# Side-chain chemistry at the interface of a minibinder and a DUF4240 protein

The binder covers a surface of loops and short helical stretches on a DUF4240 domain-containing protein from Actinomycetes. Acidic side chains are common here, interspersed with tyrosines and a few arginines. All structures and effects on binding described below are computed rather than measured, and they may be mistaken.

Target sequence: MTARETDWWSLLRELDDPEHVQFPKGYRHAEARARFERLVTRLETDFACRSTVDRSVQDASHHGDVVIPGDRTVSGERIYIRISNFGDLAVYSPENLGCYTDAEKSDVLHDEDRRRVESALTDLGYLNVPEDLLSEPYDGRSALASYLLPRYPPSWFIRFFDYL

Starting minibinder, 85 residues: SAREISRKIRKIIMNAKEIGKKEAKEKLTEFINSEEVQELSEEERIEVGKSVRRVVRMSAENLEILEELLGGVEQLLGVDKVLNQ

Folding the sequences together gives this model.
């Protein structure tokens, strides 16, 4: 096991503040929004498109969403990008979050589409966390761990990227 | 293939918010009853069901709708008893 793989779980567990499930302690809303808006502008420039943007997220652990229309991607697939309120974390997927494993994304997205999204995220200081890693059952320390769903335990994705 | 069938089912389920629950149910029923899906072995159907369950762990926002659609998919595939043990 490489040190890089261990670093993801160390980071996620460090970000998992038991007292703050929606926003980290000291969250700077205006600064987070300004960076998100720069991401939207960068993506629209790189894909020569108008994106669909969700700026009205409430009661959630994520900040907002950007959708690149499929008619502007090389692969022909729309691209869904979501930004967490925690740790500069970001995820993206063709079509919709949850539709693909990380391996399947490589089959669906042309390398140029992937490069454009990942470089925009990296240049703006976001960390592109693997969705497969986030699909693991939540075993952290926040109150989310005590929410016992009838059939399905909550995941690390819900902890950082979903409505709460 | 079982992988490709899983992906098609996950896409319909995850887009249910946009197309509506009724339309999603109709698409799932039509697809699962298609020759492509009906030719799957029992082992392949179980694998599809396990793969499709991923969607619930990825979206609490629509959990009630997703659980309903997932339950329907498992019943249509004939894997609900095996997966709910």
């Amino acid at each position: 096991m490489t040190a890089r793989e261990t670093d993801w779980w160390s980071l996620l567990r460090e970000l998992d503040d038991p007292e703050h499930v929606q926003f980290p302690k000291g969250y700077r809303h205006a600064e987070a929004r300004a960076r998100f808006e720069r991401l939207v502008t960068r993506l629209e420039t790189d894909f020569a498109c108008r994106s669909t943007v969700d700026r009205s997220v409430q009661d959630a652990s994520h900040h907002g969403d950007v959708v690149i229309p499929g008619d502007r991607t090389v692969s022909g697939e729309r691209i869904y990008i979501r930004i967490s309120n925690f740790g500069d974390l970001a995820v993206y997927s063709p079509e919709n979050l949850g539709c693909y494993t990380d391996a399947e994304k490589s089959d669906v997205l042309h390398d140029e589409d992937r490069r454009r999204v990942e470089s925009a995220l990296t240049d703006l200081g976001y960390l592109n966390v693997p969705e497969d890693l986030l699909s693991e059952p939540y075993d952290g320390r926040s109150a989310l761990a005590s929410y016992l769903l009838p059939r399905y335990p909550p995941s690390w994705f819900i902890r950082f990227f979903d409505y709460l | 293939s079982a992988r490709e069938i899983s992906r098609k089912i996950r896409k319909i389920i995850m887009n249910a918010k946009e197309i509506g629950k009724k339309e999603a149910k109709e698409k799932l029923t039509e697809f699962i009853n298609s020759e492509e899906v009906q030719e799957l072995s029992e082992e392949e159907r179980i694998e599809v069901g396990k793969s499709v369950r991923r969607v619930v762990r990825m979206s609490a926002e629509n959990l009630e709708i997703l659980e309903e659609l997932l339950g329907g998919v498992e019943q249509l595939l004939g894997v609900d008893k095996v997966l709910n043990q």

Binder helix 1 lies along the target loop from E95 to Y100, while helix 4, helix 5 and their connecting loop reach target Y152, F157 and D162. Each candidate is compared with its parent, the best design so far.

## Helices 1 and 4 and the connecting loop

The first candidate is V56A/R57E/E61R. In the parent, V56 rests against target Y152, the R57 backbone hydrogen-bonds to target S155, and E61 touches target Y163 near the like-charged D162. Predicted affinity falls, and the substitutions are dropped. No reliable binding geometry emerges. Reversing the charge at 57 may be unfavorable on an acidic surface, but the three effects cannot be separated.

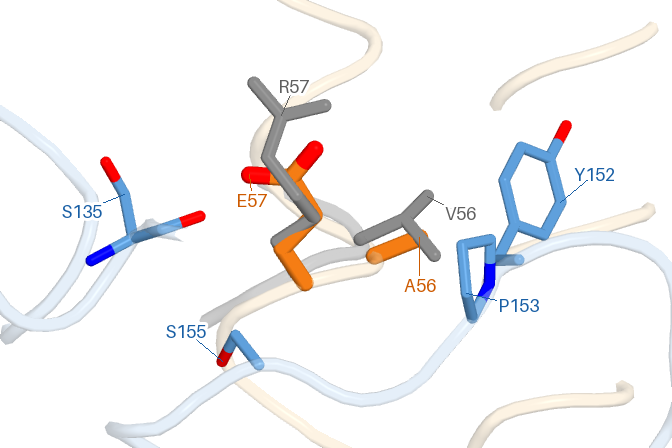
R57E and V56A near target Y152, P153 and S155, with old side chains in gray, new ones in orange and target residues in blue. Throughout, dashed lines are the polar contacts of just the one model drawn; only those that persist from model to model count as bonds in the text.

K11L/M58Q/E61L alters K11, which lies against target E95, C99 and Y100, and M58, which sits among target G98, E131, S135 and F157, along with E61 beside target Y163. This candidate is expected to be a weaker binder and is set aside. Its placement is uncertain. Plausibly, leucine lacks a useful charge at 11, or glutamine is too polar for the methionine's site.

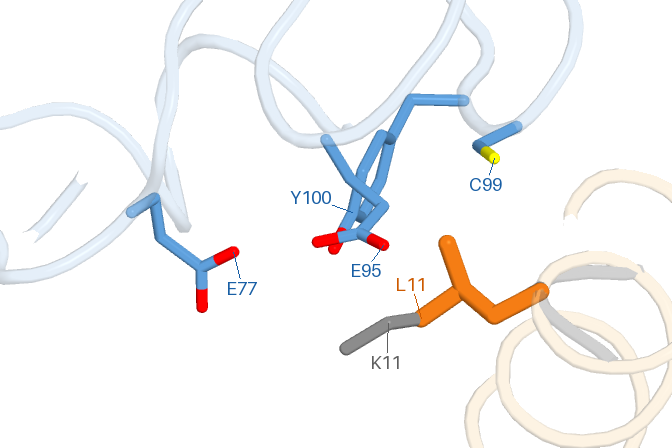
K11L, laid onto the parent's pose, beside target E77, E95, C99 and Y100.

R10H/N15Y/R57T again changes R57, near target S155. It also replaces R10, which pairs with target E104 and hydrogen-bonds to the C99 backbone, and N15, which hydrogen-bonds to target E95. By the model, the result is less likely to bind, so the parent stays. The new contacts cannot be assigned with confidence, though disruption of helix 1's polar bonds is a possible cause.

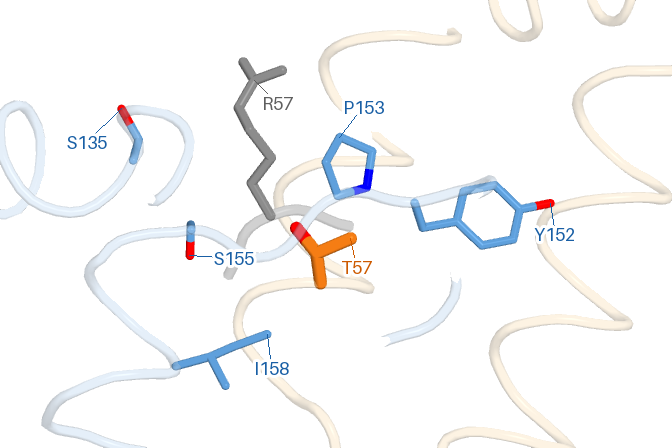
R57T with target S135, Y152, S155 and I158.

In R54K/S59P/L63A, the original R54 bonds to target D132 and the Y100 backbone, S59 grazes target D162, and L63 meets target L149. Predicted affinity is essentially unchanged, and nothing is carried forward. K54 pairs with target E136 instead, P59 leans on target F157, and A63 still reaches target L149. These contacts may offset those lost at binder positions 56 to 58.

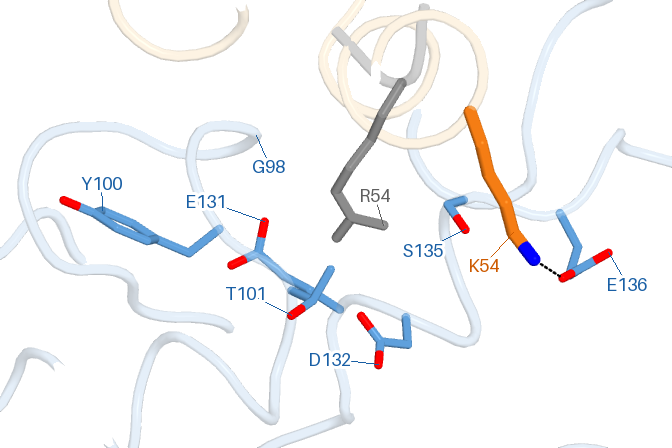
R54K among target Y100, D132, S135 and E136.

V56I/E61D/L63V makes conservative changes to residues facing target Y152, Y163 and L149, respectively. The candidate is expected to bind about as well as the parent, which is retained. I56 and V63 keep their partners, while D61 loses target Y163 and remains near D162. These positions appear to tolerate small changes in size.

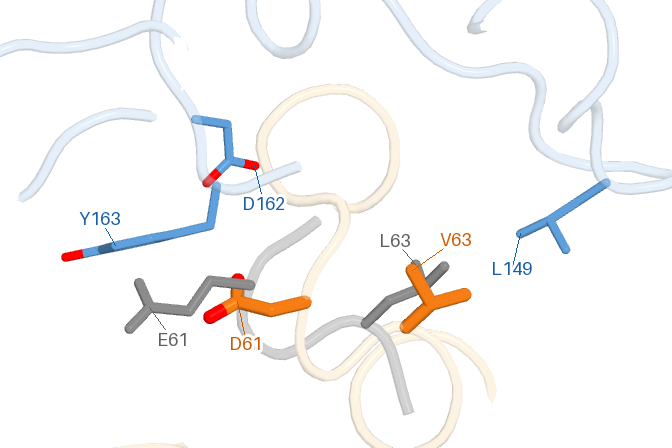
E61D and L63V beside target L149, D162 and Y163.

A60I enlarges a loop alanine that touches target I158 and hydrogen-bonds through its backbone to target D162. Predicted affinity holds level, and alanine stays. Isoleucine preserves both interactions and adds target Y147, while binder E74 gains a salt bridge to target R151. The contacts do not explain why no benefit follows.

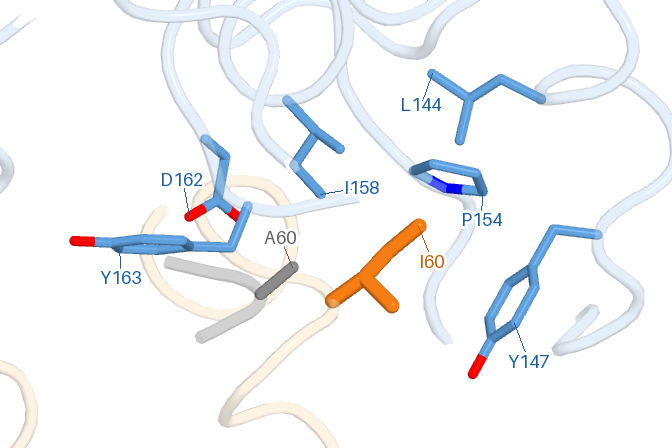
A60I with target Y147, I158 and D162.

## Helix 1 and its surroundings

G20N places a side chain on a loop glycine that has no persistent contact with the target. By the model, binding is about as likely as before, and the parent is kept. The variant cannot be placed reliably on the target, so this result has no clear structural reading.

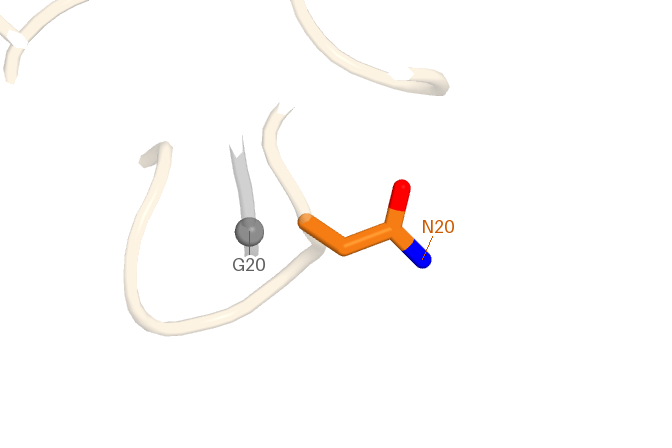
G20N, with no target residue close enough to be drawn.

K11R exchanges the lysine lying against target E95, C99 and Y100 for another cation. Predicted affinity rises, and this candidate becomes the parent. R11 forms salt bridges with target E77 and E95 and a hydrogen bond with target Y100. Its broad guanidinium group can engage several acceptors at once, which probably explains its advantage over lysine.

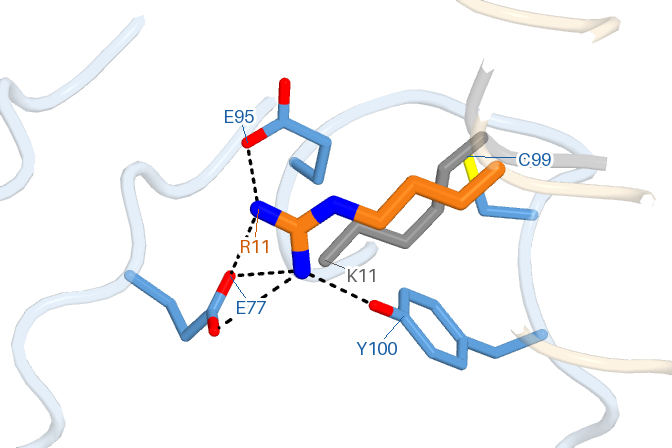
K11R among target E77, E95, C99 and Y100.

R11S/R54K/L70I replaces that arginine, together with R54, paired with target D132, and L70, which rests on target Y152. The candidate is expected to be a weaker binder and is discarded. S11 makes only a hydrogen bond to target E95, K54 lies against target S135, and I70 scarcely reaches target Y152. New polar contacts elsewhere evidently do not compensate. Since R54K is tolerated in an earlier combination, the lost R11 salt bridges are the likelier cause.

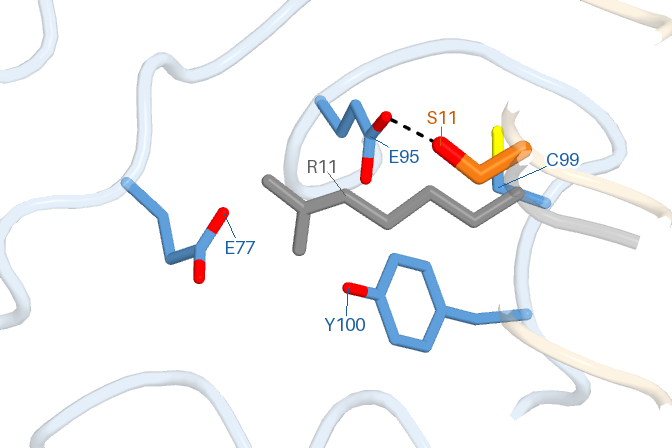
R11S among target E77, E95, C99 and Y100.

R7M removes the charge from a side chain lying across target Y100 and E104. Predicted affinity rises sharply, and M7 joins R11 in the parent. Methionine touches the same partners, while binder L70 loses contact with target Y152, so the contacts alone do not account for the gain. The arginine has no salt bridge here, and a nonpolar chain may cover the tyrosine at a lower cost in desolvation.

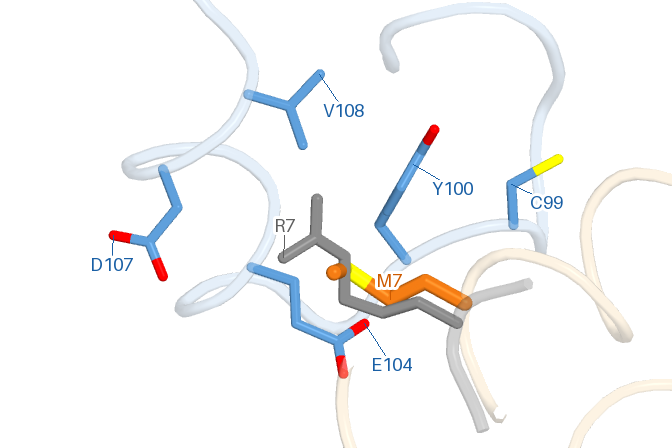
R7M beside target Y100, E104 and D107.

## The face toward target R151 and Y152

R53S removes an arginine that sits close to the like-charged target R151. Predicted affinity stays about the same, and the substitution is not adopted. S53 finds no lasting partner, although binder L70 regains target Y152. The apparent repulsion therefore seems to cost little.

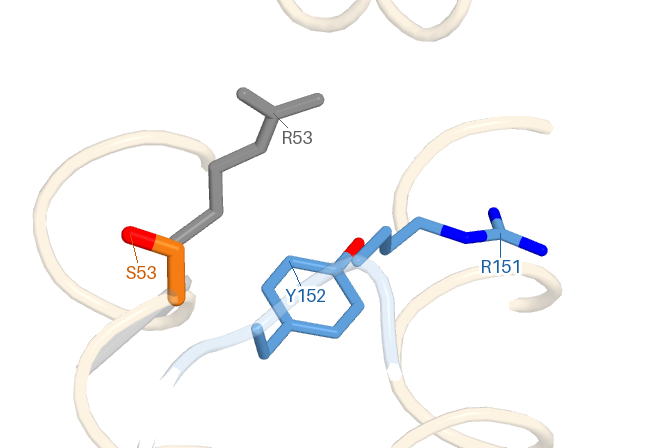
R53S near target R151 and Y152.

V52A/R53S/L66K combines the same change near target R151 with substitutions at two positions that make no sustained target contact. This candidate is more likely to bind, by the model, and all three are carried forward. A52 and K66 remain without partners, but S53 and R57 now lie against target Y152, and S59 meets target F157. The backbone hydrogen bond to target S155 passes from R57 to M58, and helix 1 gives up some packing. Because R53S alone is neutral, the gain probably involves one or both companions, perhaps by resettling helix 4.

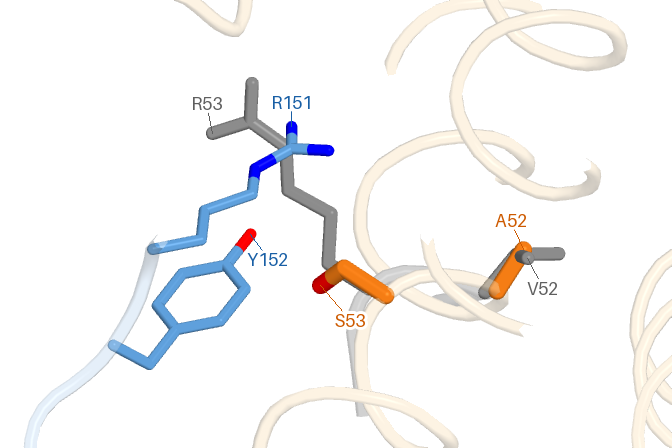
R53S and V52A near target R151 and Y152.

## The margins of the interface

E18D/E61D/E67D shortens three acidic side chains. In the parent, E18 pairs with target R78, E61 pairs with target R82 and touches Y163, and E67 rests on target P150. Expected binding is much the same, so the glutamates stay. D18 keeps its salt bridge, D61 loses its own, and D67 gains one with target R151. The loss and gain may roughly cancel.

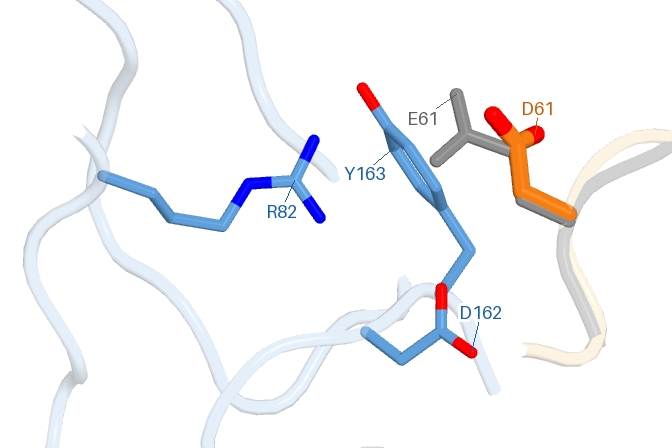
E61D with target R82, D162 and Y163.

R3S/S6A/M7L alters the start of helix 1, where R3 forms salt bridges with target E104 and D107, S6 has no regular partner, and M7 covers target Y100 and E104. Predicted affinity rises, making this the new parent. S3 only brushes target E104, A6 stays clear, and L7 keeps the methionine's partners. Binder R11 gains packing against target Y100, and N15 a hydrogen bond to target E95, while R10 and A60 lose some packing. Leucine may fit better, or alanine may stabilize the helix, but neither effect is isolated.

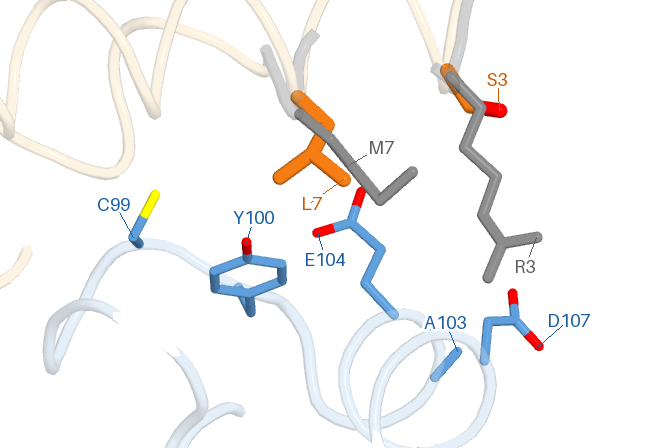
M7L and R3S beside target Y100, E104 and D107.

N15A/E61R/L63I replaces N15, hydrogen-bonded to target E95 and N96; E61, paired with target R82; and L63, in contact with target P150. Predicted affinity shows no clear change, and the parent stands. A15 loses the hydrogen bonds, R61 keeps only target Y163, and I63 all but leaves target P150. Either these interactions contribute little, or relief of repulsion from target D162 offsets their loss.

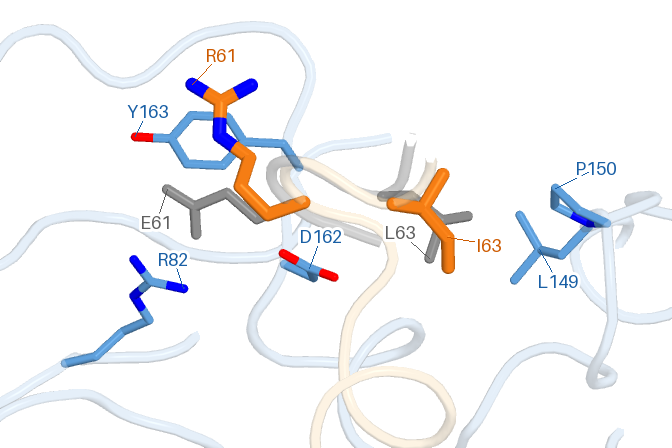
E61R and L63I near target R82, P150, D162 and Y163.

## The interface as a whole

The best design carries R3S/S6A/R7L/K11R/V52A/R53S/L66K. It is expected to be a much stronger binder than the starting design, and its interface is predicted with confidence.

Final sequence: SASEIALKIRRIIMNAKEIGKKEAKEKLTEFINSEEVQELSEEERIEVGKSASRVVRMSAENLEIKEELLGGVEQLLGVDKVLNQ

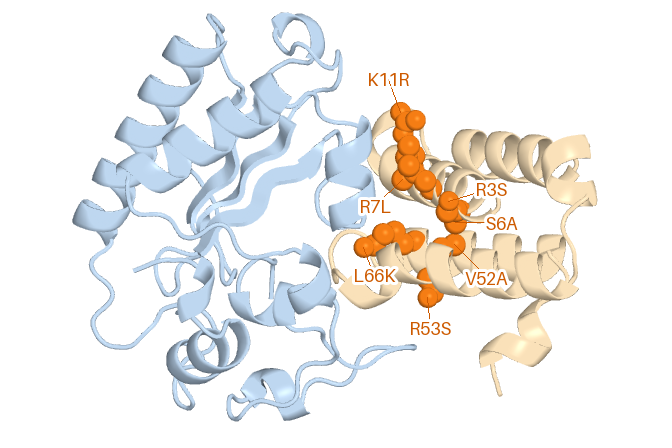
The final complex, with the target in pale blue, the binder in pale orange and side chains that differ from the start as orange spheres.

The predictions most clearly favor two features of binder helix 1, each supported by a single substitution: a nonpolar side chain at 7 against target Y100, and arginine at 11 beside target E95 and Y100. Methionine establishes the preference at 7, and leucine also serves. Binder R10, M14 and E18 complete this face, meeting target E104, C99 and R78, whereas the salt bridges from position 3 appear dispensable.

On helix 4, the favored design keeps R54 paired with target D132, M58 against target L134 and F157, and S53, V56 and R57 around target Y152. Serine at 53 is part of a predicted gain only alongside A52 and K66. Binder positions 60, 61 and 63 appear more permissive, and extra contacts there need not help. The predictions argue against leucine or serine at 11, glutamine at 58, and removing the arginines at 10 and 57, although each of these cautions rests on candidates with several substitutions.